Mutating a minibinder against a Haladaptatus DUF7344 protein

The starting design is a 92-residue minibinder that lays its first and third helices against a helical surface of its target, a DUF7344 domain-containing protein from Haladaptatus. Every structure and effect described here comes from computational prediction, not from measurement.

Target sequence: MPTLDNIDTPAPSVIFSTLASSRRRLVLRQLIEHGPSLTVPTLAERIADQQSDTDQRRVFAQLHHSHLPKLEDSGIVRIEGDCVTLEEHADAIEPYLLLAERYDSMHEK

Starting binder sequence: SLPLKDVENIVRNLIADLKERLARLLKSPEVEDNKLEIRQIREGLKKLNKALRLVIRERAAVAAGADPDGKQERRVKNRVAKIVMTIPEQLF

Predicted complex (target, then binder):
């Protein structure tokens, strides 16, 4: 009987590292609620609105160069052109996301 | 909503991952070079064990009907979220 982790589900430590950024948490929430596929410009617009950051170009650049590559490297999303799609094993992530979002609510004011 | 059972599972999973990493570091021929990381992991484990005890205690209280309006449950979830999210991500 194999004791290995599920090959389709990221390890808890990978999930935790991925969720350490509030912007990555917002990307995942958007994909869960409005996806599973959204474009990078749409994500940048919605995240800028939610974080009261009027510089959508800066948000876009951060997503493109940092956050989306991290999410893709973790196996949580795939990127095809400017389309970001949530992978099927993302259900394992939502409890961790919910816990991390409680931390957000304590600091977003 | 995030049930206390799920919070407990998250904390247990993180403890298991840190314990595994600690075991690898202690058996490494480079253990002396990793003393700071070992200390940080042990500190993280102490924090996670505290979080685990808080969740277990609150689950027992809820089962006994001692938190009927859920106020203590919400406080425990918030406190655990803070404990978990302040552990440095590089330890994982």
């Amino acid at each position: 009987m194999p004791t290995l982790d599920n090959i389709d589900t990221p390890a808890p430590s990978v999930i935790f590292s991925t969720l350490a950024s509030s912007r990555r948490r917002l990307v995942l929430r958007q994909l869960i609620e409005h996806g599973p596929s959204l474009t990078v410009p749409t994500l940048a617009e919605r995240i800028a609105d939610q974080q009261s950051d009027t510089d959508q170009r800066r948000v876009f650049a951060q997503l493109h160069h940092s956050h989306l590559p991290k999410l893709e490297d973790s196996g949580i999303v795939r990127i095809e052109g400017d389309c970001v799609t949530l992978e099927e094993h993302a259900d394992a992530i939502e409890p961790y996301l919910l816990l991390a979002e409680r931390y957000d609510s304590m600091h977003e004011k | 909503s995030l049930p206390l059972k799920d919070v407990e599972n998250i904390v247990r999973n993180l403890i298991a991952d840190l314990k595994e990493r600690l075991a690898r570091l202690l058996k490494s021929p480079e253990v002396e070079d990793n003393k700071l990381e070992i200390r940080q992991i042990r500190e993280g484990l102490k924090k996670l064990n505290k979080a685990l005890r808080l969740v277990i205690r609150e689950r027992a209280a809820v089962a006994a009907g001692a938190d009927p309006d859920g106020k203590q449950e919400r406080r425990v979830k918030n406190r655990v979220a803070k404990i978990v999210m302040t552990i440095p991500e590089q330890l994982f």

On the binder's first helix, Ile10 rests on target Pro95, Tyr96 and Leu99, and Asn13 hydrogen-bonds to Tyr96. On its third, Ala81, Val84 and Met85 cover a patch formed by target Phe16, Leu99, Ala100 and Tyr103. Each design below is made from the baseline, the best design up to that point, and compared with it. Mutated residues always belong to the binder, and the residues they contact to the target.

The first design combines Ser1Ile with Asp17Gln. Ser1 grazes target Leu98, while Asp17 lies against Ser13 and hydrogen-bonds to its backbone. The predicted effect is strongly negative, and no reliable binding arrangement emerges. The longer glutamine may miss the backbone bond, although the two mutations cannot be separated.

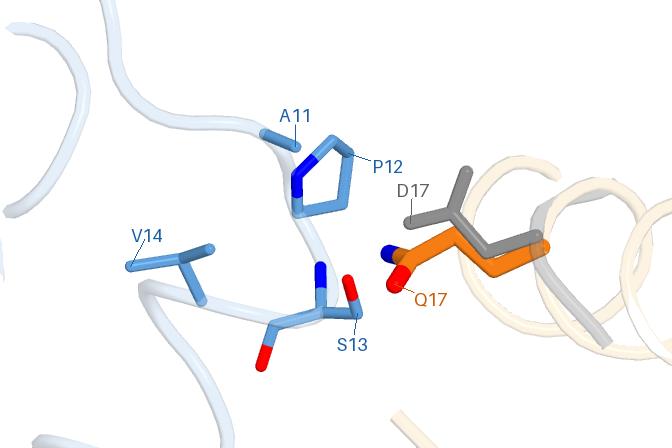
Asp17Gln overlaid on the baseline pose near target Pro12 and Ser13, with the old side chain gray, the new one orange and target residues blue. Here and below, any dashes link polar atoms that lie close in one sampled model; the text goes by what most predictions agree on, which may be fewer bonds.

Lys82Tyr replaces a third-helix lysine that leans on target Tyr103. By the model, this design is far less likely to bind. Its placement is uncertain, so contacts offer no explanation, but this one mutation is enough to cause the loss.

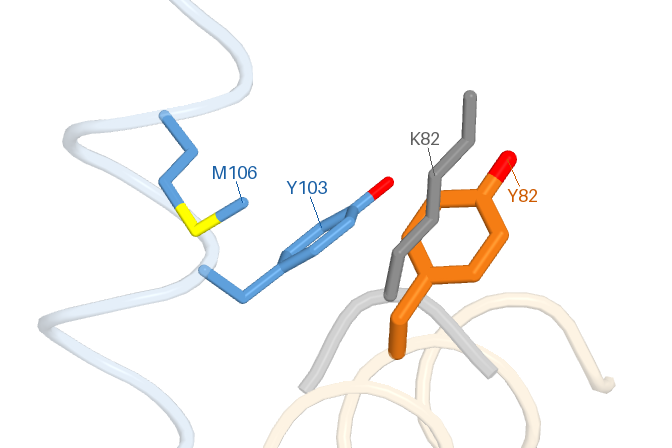
Lys82Tyr with target Tyr103 and Met106.

Val80Met and Ala81Arg alter neighbors on the third helix. Val80 has no consistent partner, whereas Ala81 nestles among target Leu99, Arg102 and Tyr103. The pair has a large negative predicted effect and leaves the complex poorly defined. An arginine at 81 would plausibly crowd this site and bring positive charge close to Arg102.

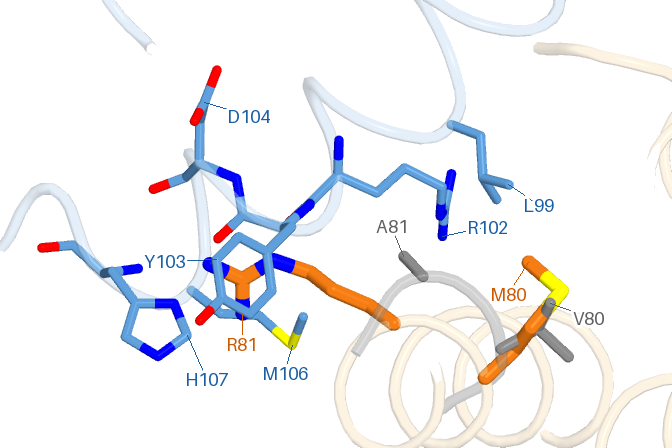
Ala81Arg and Val80Met overlaid on the baseline pose near target Leu99, Arg102 and Tyr103.

Leu2Tyr changes a loop residue lying across target Pro95, Leu98 and Leu99, and Glu89Arg changes a third-helix residue touching Ala20. Binding becomes much less likely in the model, which cannot place the binder with confidence. Either the bulkier ring on a nonpolar patch or the charge reversal could be responsible.

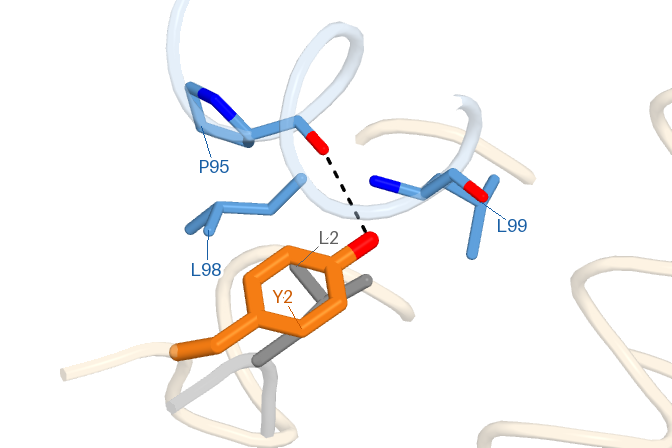
Leu2Tyr with target Pro95, Leu98 and Leu99.

The next design pairs Met85Pro with Glu89Asp. Met85 reaches target Phe16, Ala100 and Tyr103, and Glu89 meets Ala20. The predicted effect is sharply negative, with no dependable pose. Proline gives up methionine's reach and lacks the backbone hydrogen that a helix uses, making it the likelier cause.

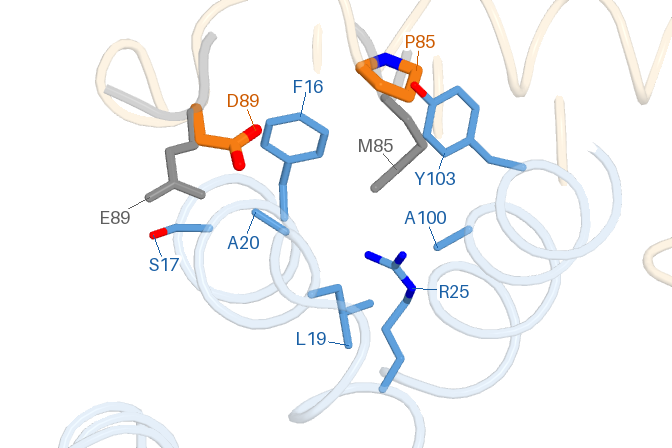
Met85Pro and Glu89Asp overlaid on the baseline pose near target Phe16, Ala20, Ala100 and Tyr103.

Asn78Pro comes with Glu89Asn. Asn78 hydrogen-bonds to target Arg102 and touches Met106, while Glu89 lies by Ala20. This design is much less likely to bind, by the model, and finds no settled position. Proline cannot make that side-chain bond and may bend the third helix, though the lost charge at 89 could also matter.

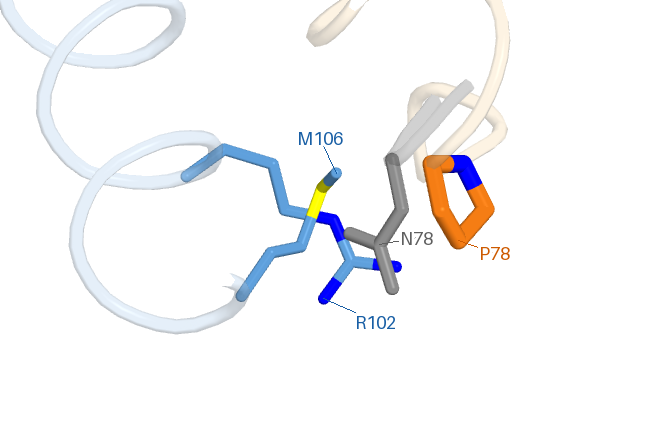
Asn78Pro with target Arg102 and Met106.

Lys82Phe and Met85Phe put two rings on the third helix, where Lys82 touches target Tyr103 and Met85 touches Phe16, Ala100 and Tyr103. The predicted effect is positive, and this design becomes the baseline. Phe82 stays on Tyr103, and Phe85 adds Leu99 to methionine's partners. Fuller coverage of the hydrophobic patch is a reasonable explanation, but neither ring can be credited alone, and the contacts do not show why tyrosine at 82 fared so differently.

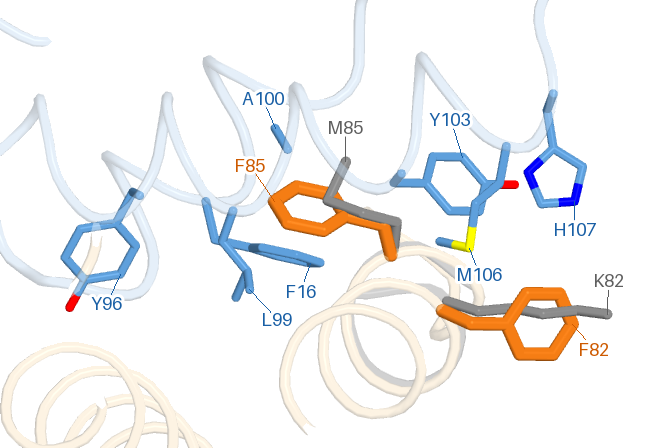
Met85Phe and Lys82Phe with target Phe16, Leu99, Ala100 and Tyr103.

Leu2Met and Ala81Gln change two residues that share target Leu99, with Leu2 also on Pro95 and Leu98, and Ala81 on Arg102 and Tyr103. The model makes binding far less likely and gives no trustworthy arrangement. As with arginine, a long polar side chain may not fit at 81, although the mutation at 2 may contribute.

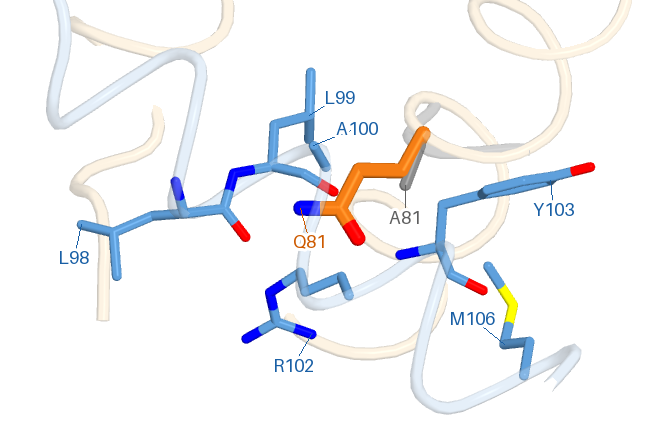
Ala81Gln overlaid on the baseline pose near target Leu99, Arg102 and Tyr103.

Phe85Ile acts alone on the ring that spans target Phe16, Leu99, Ala100 and Tyr103. Its predicted effect is strongly negative, leaving the binder without a clear pose. Hydrophobicity is evidently not enough here. Isoleucine branches next to the backbone and may fit the site less readily than methionine or phenylalanine.

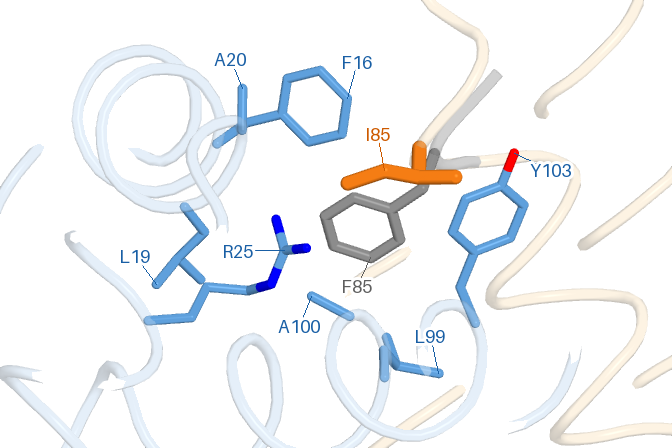
Phe85Ile with target Phe16, Leu99, Ala100 and Tyr103.

Ile10Tyr accompanies Phe92Arg. Ile10 sits on target Pro95, Tyr96 and Leu99, and the terminal Phe92 covers Ser13 and Phe16. The result is a design far less likely to bind, by the model, with no well-defined complex. Tyrosine may be too large for the first site, and arginine removes an aromatic contact at the second.

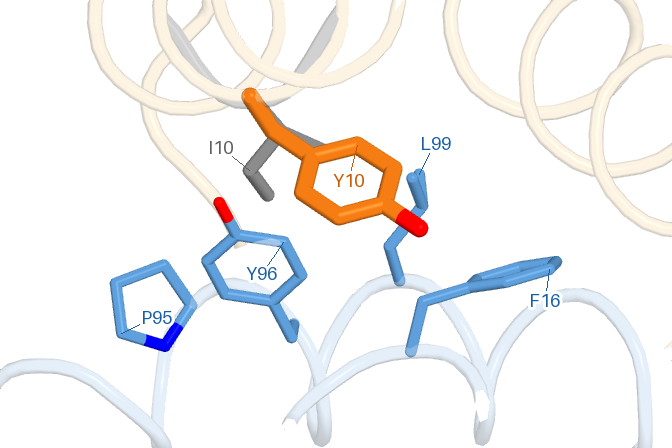
Ile10Tyr overlaid on the baseline pose near target Pro95, Tyr96 and Leu99.

Leu14Ile changes a first-helix contact with target Pro12 and Phe16, and Ala81Gly removes the methyl group facing Leu99, Arg102 and Tyr103. The predicted effect is large and negative. Ile14 now only brushes Pro12, Gly81 hardly reaches Leu99 and Tyr103, and binder Val84 loses Leu99. Packing seems to loosen on both helices at once.

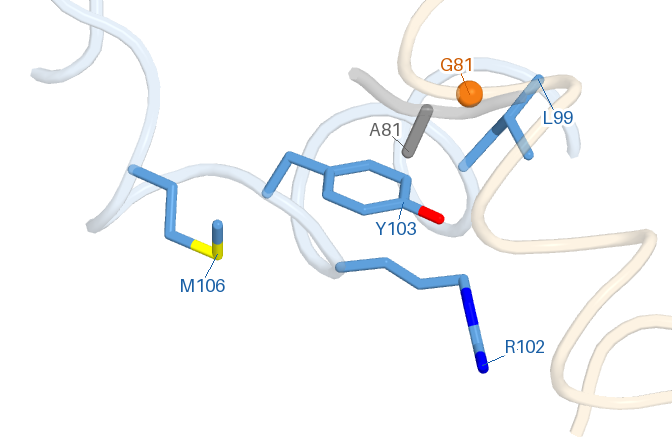
Ala81Gly with target Leu99, Arg102 and Tyr103.

Arg74Lys swaps a third-helix residue that makes only glancing contact with target Arg102. The predicted effect is neutral, and the baseline stands. Lysine keeps both the charge and the faint contact, as might be expected of a conservative change at the rim.

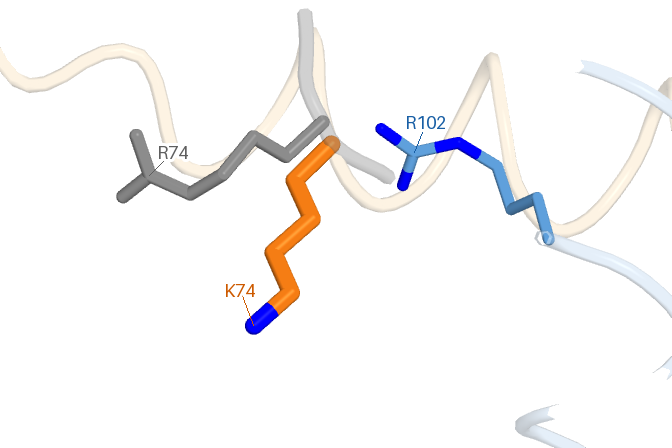
Arg74Lys with target Arg102.

Ile10Met and Phe82Gln replace the residue on target Pro95, Tyr96 and Leu99 and the ring on Tyr103. By the model, binding is much less likely. Met10 keeps the same partners, while Gln82 shifts to Met106. Binder Asn13 loses its bond to Tyr96, Leu14 loses Pro12 and Val84 loses Leu99. These scattered losses suggest that the binder sits differently, which either mutation could cause.

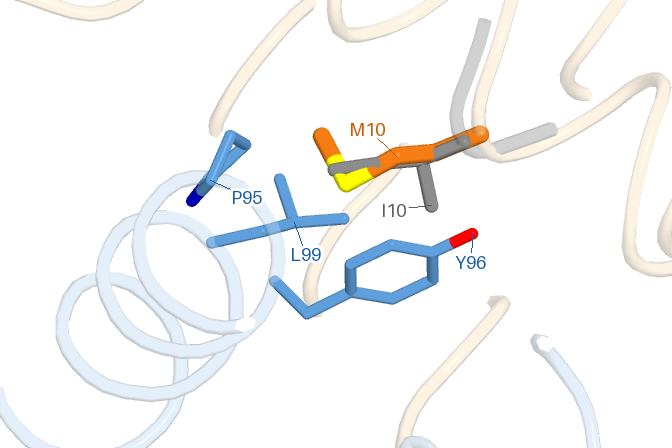
Ile10Met with target Pro95, Tyr96 and Leu99.

Asp17Val is combined with Leu54Glu. In the baseline, Asp17 touches target Pro12 and hydrogen-bonds to both the backbone and side chain of Ser13, while Leu54, on the second helix, has no regular target contact. This design is more likely to bind, by the model, and both mutations are carried forward. Val17 lies against Pro12 and Ser13, and Glu54 stays clear of the target. Binder Ile10 gains Phe16 and Val80 gains Leu99, while Leu14 loses Pro12, Phe85 loses Phe16 and Phe92 loses Ser13. The hydrogen bonds at 17 are therefore dispensable. A compact nonpolar group may suit Pro12 better, though an indirect contribution from Glu54 remains possible.

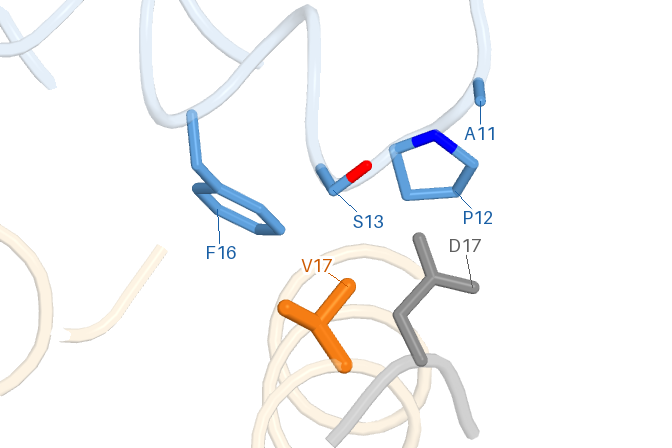
Asp17Val with target Pro12, Ser13 and Phe16.

Pro88Val replaces a proline late in the third helix that has no lasting contact with the target. The predicted effect is positive, giving a new baseline. Val88 settles on target Phe16 and Ala20. Binder Phe82 gains Met106, Phe85 gains Leu19, and Glu89 forms a salt bridge with Arg25, while Val80, Val84 and Thr86 lose Leu99, Phe16 and Tyr103, respectively. Valine probably helps by covering nonpolar surface and by letting the end of the helix adopt a more regular shape.

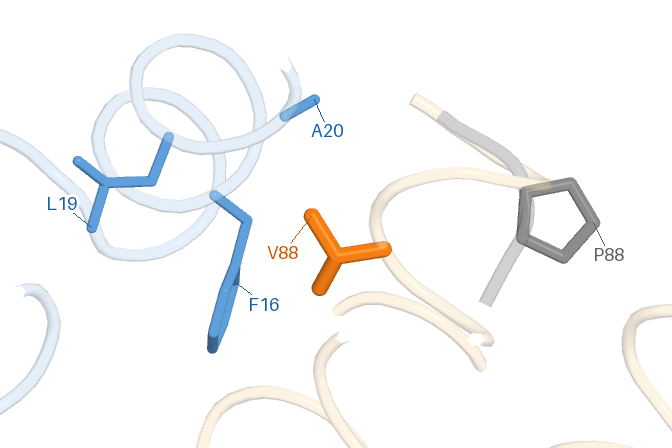
Pro88Val with target Phe16, Leu19 and Ala20, the earlier binder overlaid on the new pose.

Ile10Lys and Glu89Asn affect opposite ends of the interface. Ile10 contacts target Phe16, Pro95, Tyr96 and Leu99. Glu89 pairs with Arg25 and hydrogen-bonds to Tyr103, although it lies near the like-charged Asp104. The predicted effect is heavily negative, and no convincing pose remains. Placing a charge in a hydrophobic site and removing a salt bridge are both plausible causes.

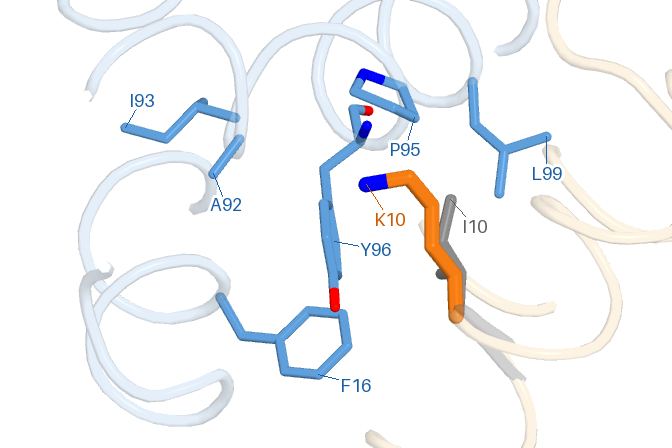
Ile10Lys overlaid on the baseline pose near target Phe16, Pro95, Tyr96 and Leu99.

Ala81Pro is made together with Phe85Met. Ala81 meets target Leu99, Arg102 and Tyr103, and Phe85 meets Leu19, Leu99, Ala100 and Tyr103. The design is about as likely to bind as the baseline, by the model, and is not retained. Pro81 lets go of Tyr103 and Met85 of Leu19, while binder Val17 gains Phe16 and Phe82 loses Met106. Despite its cost to a helix, proline may be compact enough for 81, and methionine still covers most of the patch.

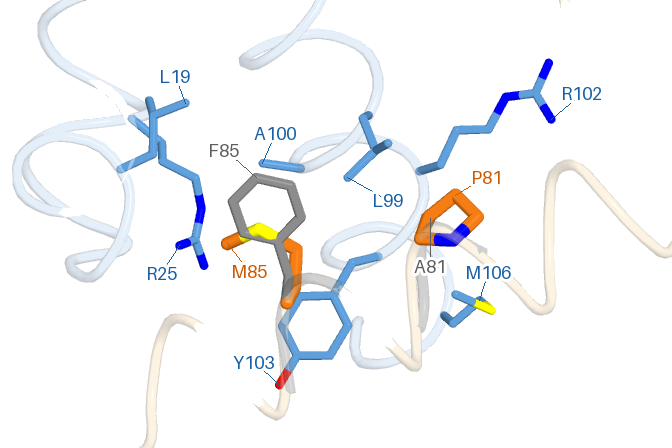
Phe85Met and Ala81Pro with target Leu19, Leu99, Arg102 and Tyr103.

Phe82Leu and Phe85Leu exchange both rings, the first touching target Tyr103 and Met106, the second Leu19, Leu99, Ala100 and Tyr103. The predicted effect is negligible, so the phenylalanines stay. Leu82 keeps Tyr103, Leu85 keeps Ala100 and Tyr103, and binder Val17 gains Phe16. Neither position needs a ring in this baseline. Leucine branches farther from the backbone than isoleucine, which may explain its acceptance at 85, although isoleucine was tested in an earlier baseline.

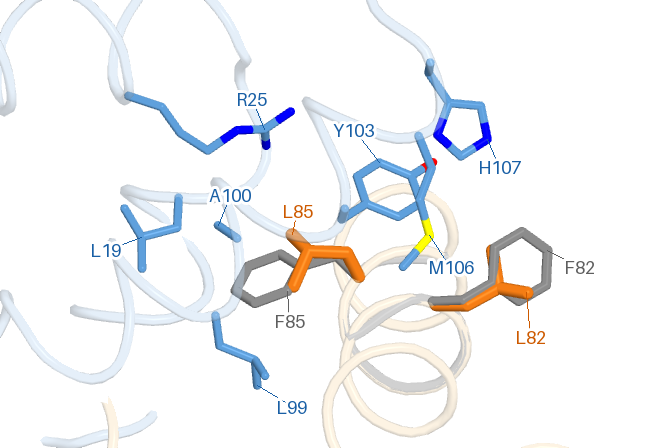
Phe85Leu and Phe82Leu with target Leu99, Ala100, Tyr103 and Met106.

Ile10Val shortens the residue on target Phe16, Pro95, Tyr96 and Leu99, while Phe82Arg replaces the ring on Tyr103 and Met106. The model finds binding essentially unchanged, and the baseline is kept. Val10 holds all four partners, binder Val7 gains Leu99, and Arg82 only skims its two neighbors. Valine appears to preserve the shape needed at 10, and close packing at 82 seems optional here.

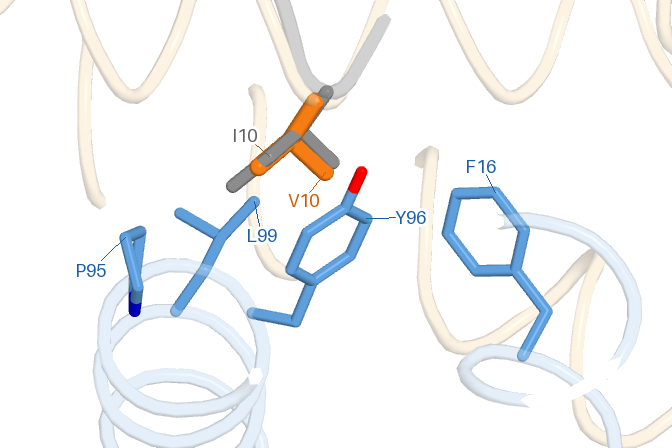
Ile10Val with target Phe16, Pro95, Tyr96 and Leu99.

The best design overall carries Asp17Val, Leu54Glu, Lys82Phe, Met85Phe and Pro88Val. By the model, it is far more likely to bind than the starting design, and its interface is confidently predicted.

Final binder sequence: SLPLKDVENIVRNLIAVLKERLARLLKSPEVEDNKLEIRQIREGLKKLNKALREVIRERAAVAAGADPDGKQERRVKNRVAFIVFTIVEQLF

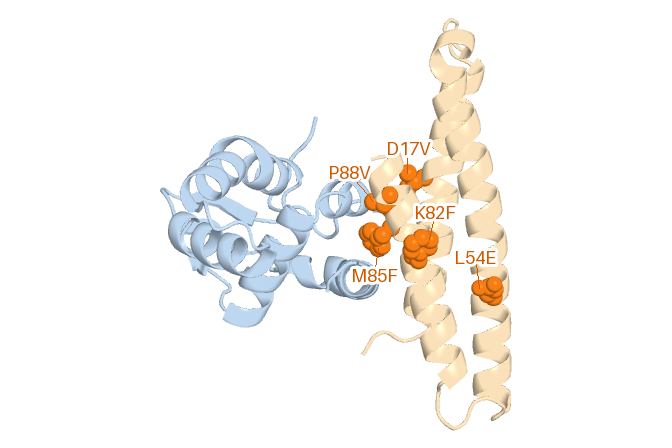
The final complex, with the target pale blue, the binder pale orange and side chains that differ from the start as orange spheres.

The predictions favor a binder that covers target Phe16, Tyr96, Leu99, Ala100 and Tyr103 with well-fitted nonpolar side chains. Binder position 10 suits isoleucine or valine, position 81 a compact residue such as alanine, and position 85 phenylalanine, methionine or leucine. Valine at 88, against target Phe16 and Ala20, is the one gain traced to a single mutation, and valine at 17 accompanies another. Position 82 accepts phenylalanine, leucine or arginine. Around this core, the favored design keeps Leu2, Leu14 and Phe92 as nonpolar contacts, with Asn13, Asn78 and Glu89 bonding to target Tyr96, Arg102 and Arg25, respectively.

The clearest choices to avoid, by the model, are isoleucine at 85 and tyrosine at 82, each damaging alone in the design where it was tried. The predictions also disfavor tyrosine, methionine or lysine at 10, glycine or long side chains at 81, proline at 78 or 85, and replacing Glu89, though that evidence comes only from paired mutations.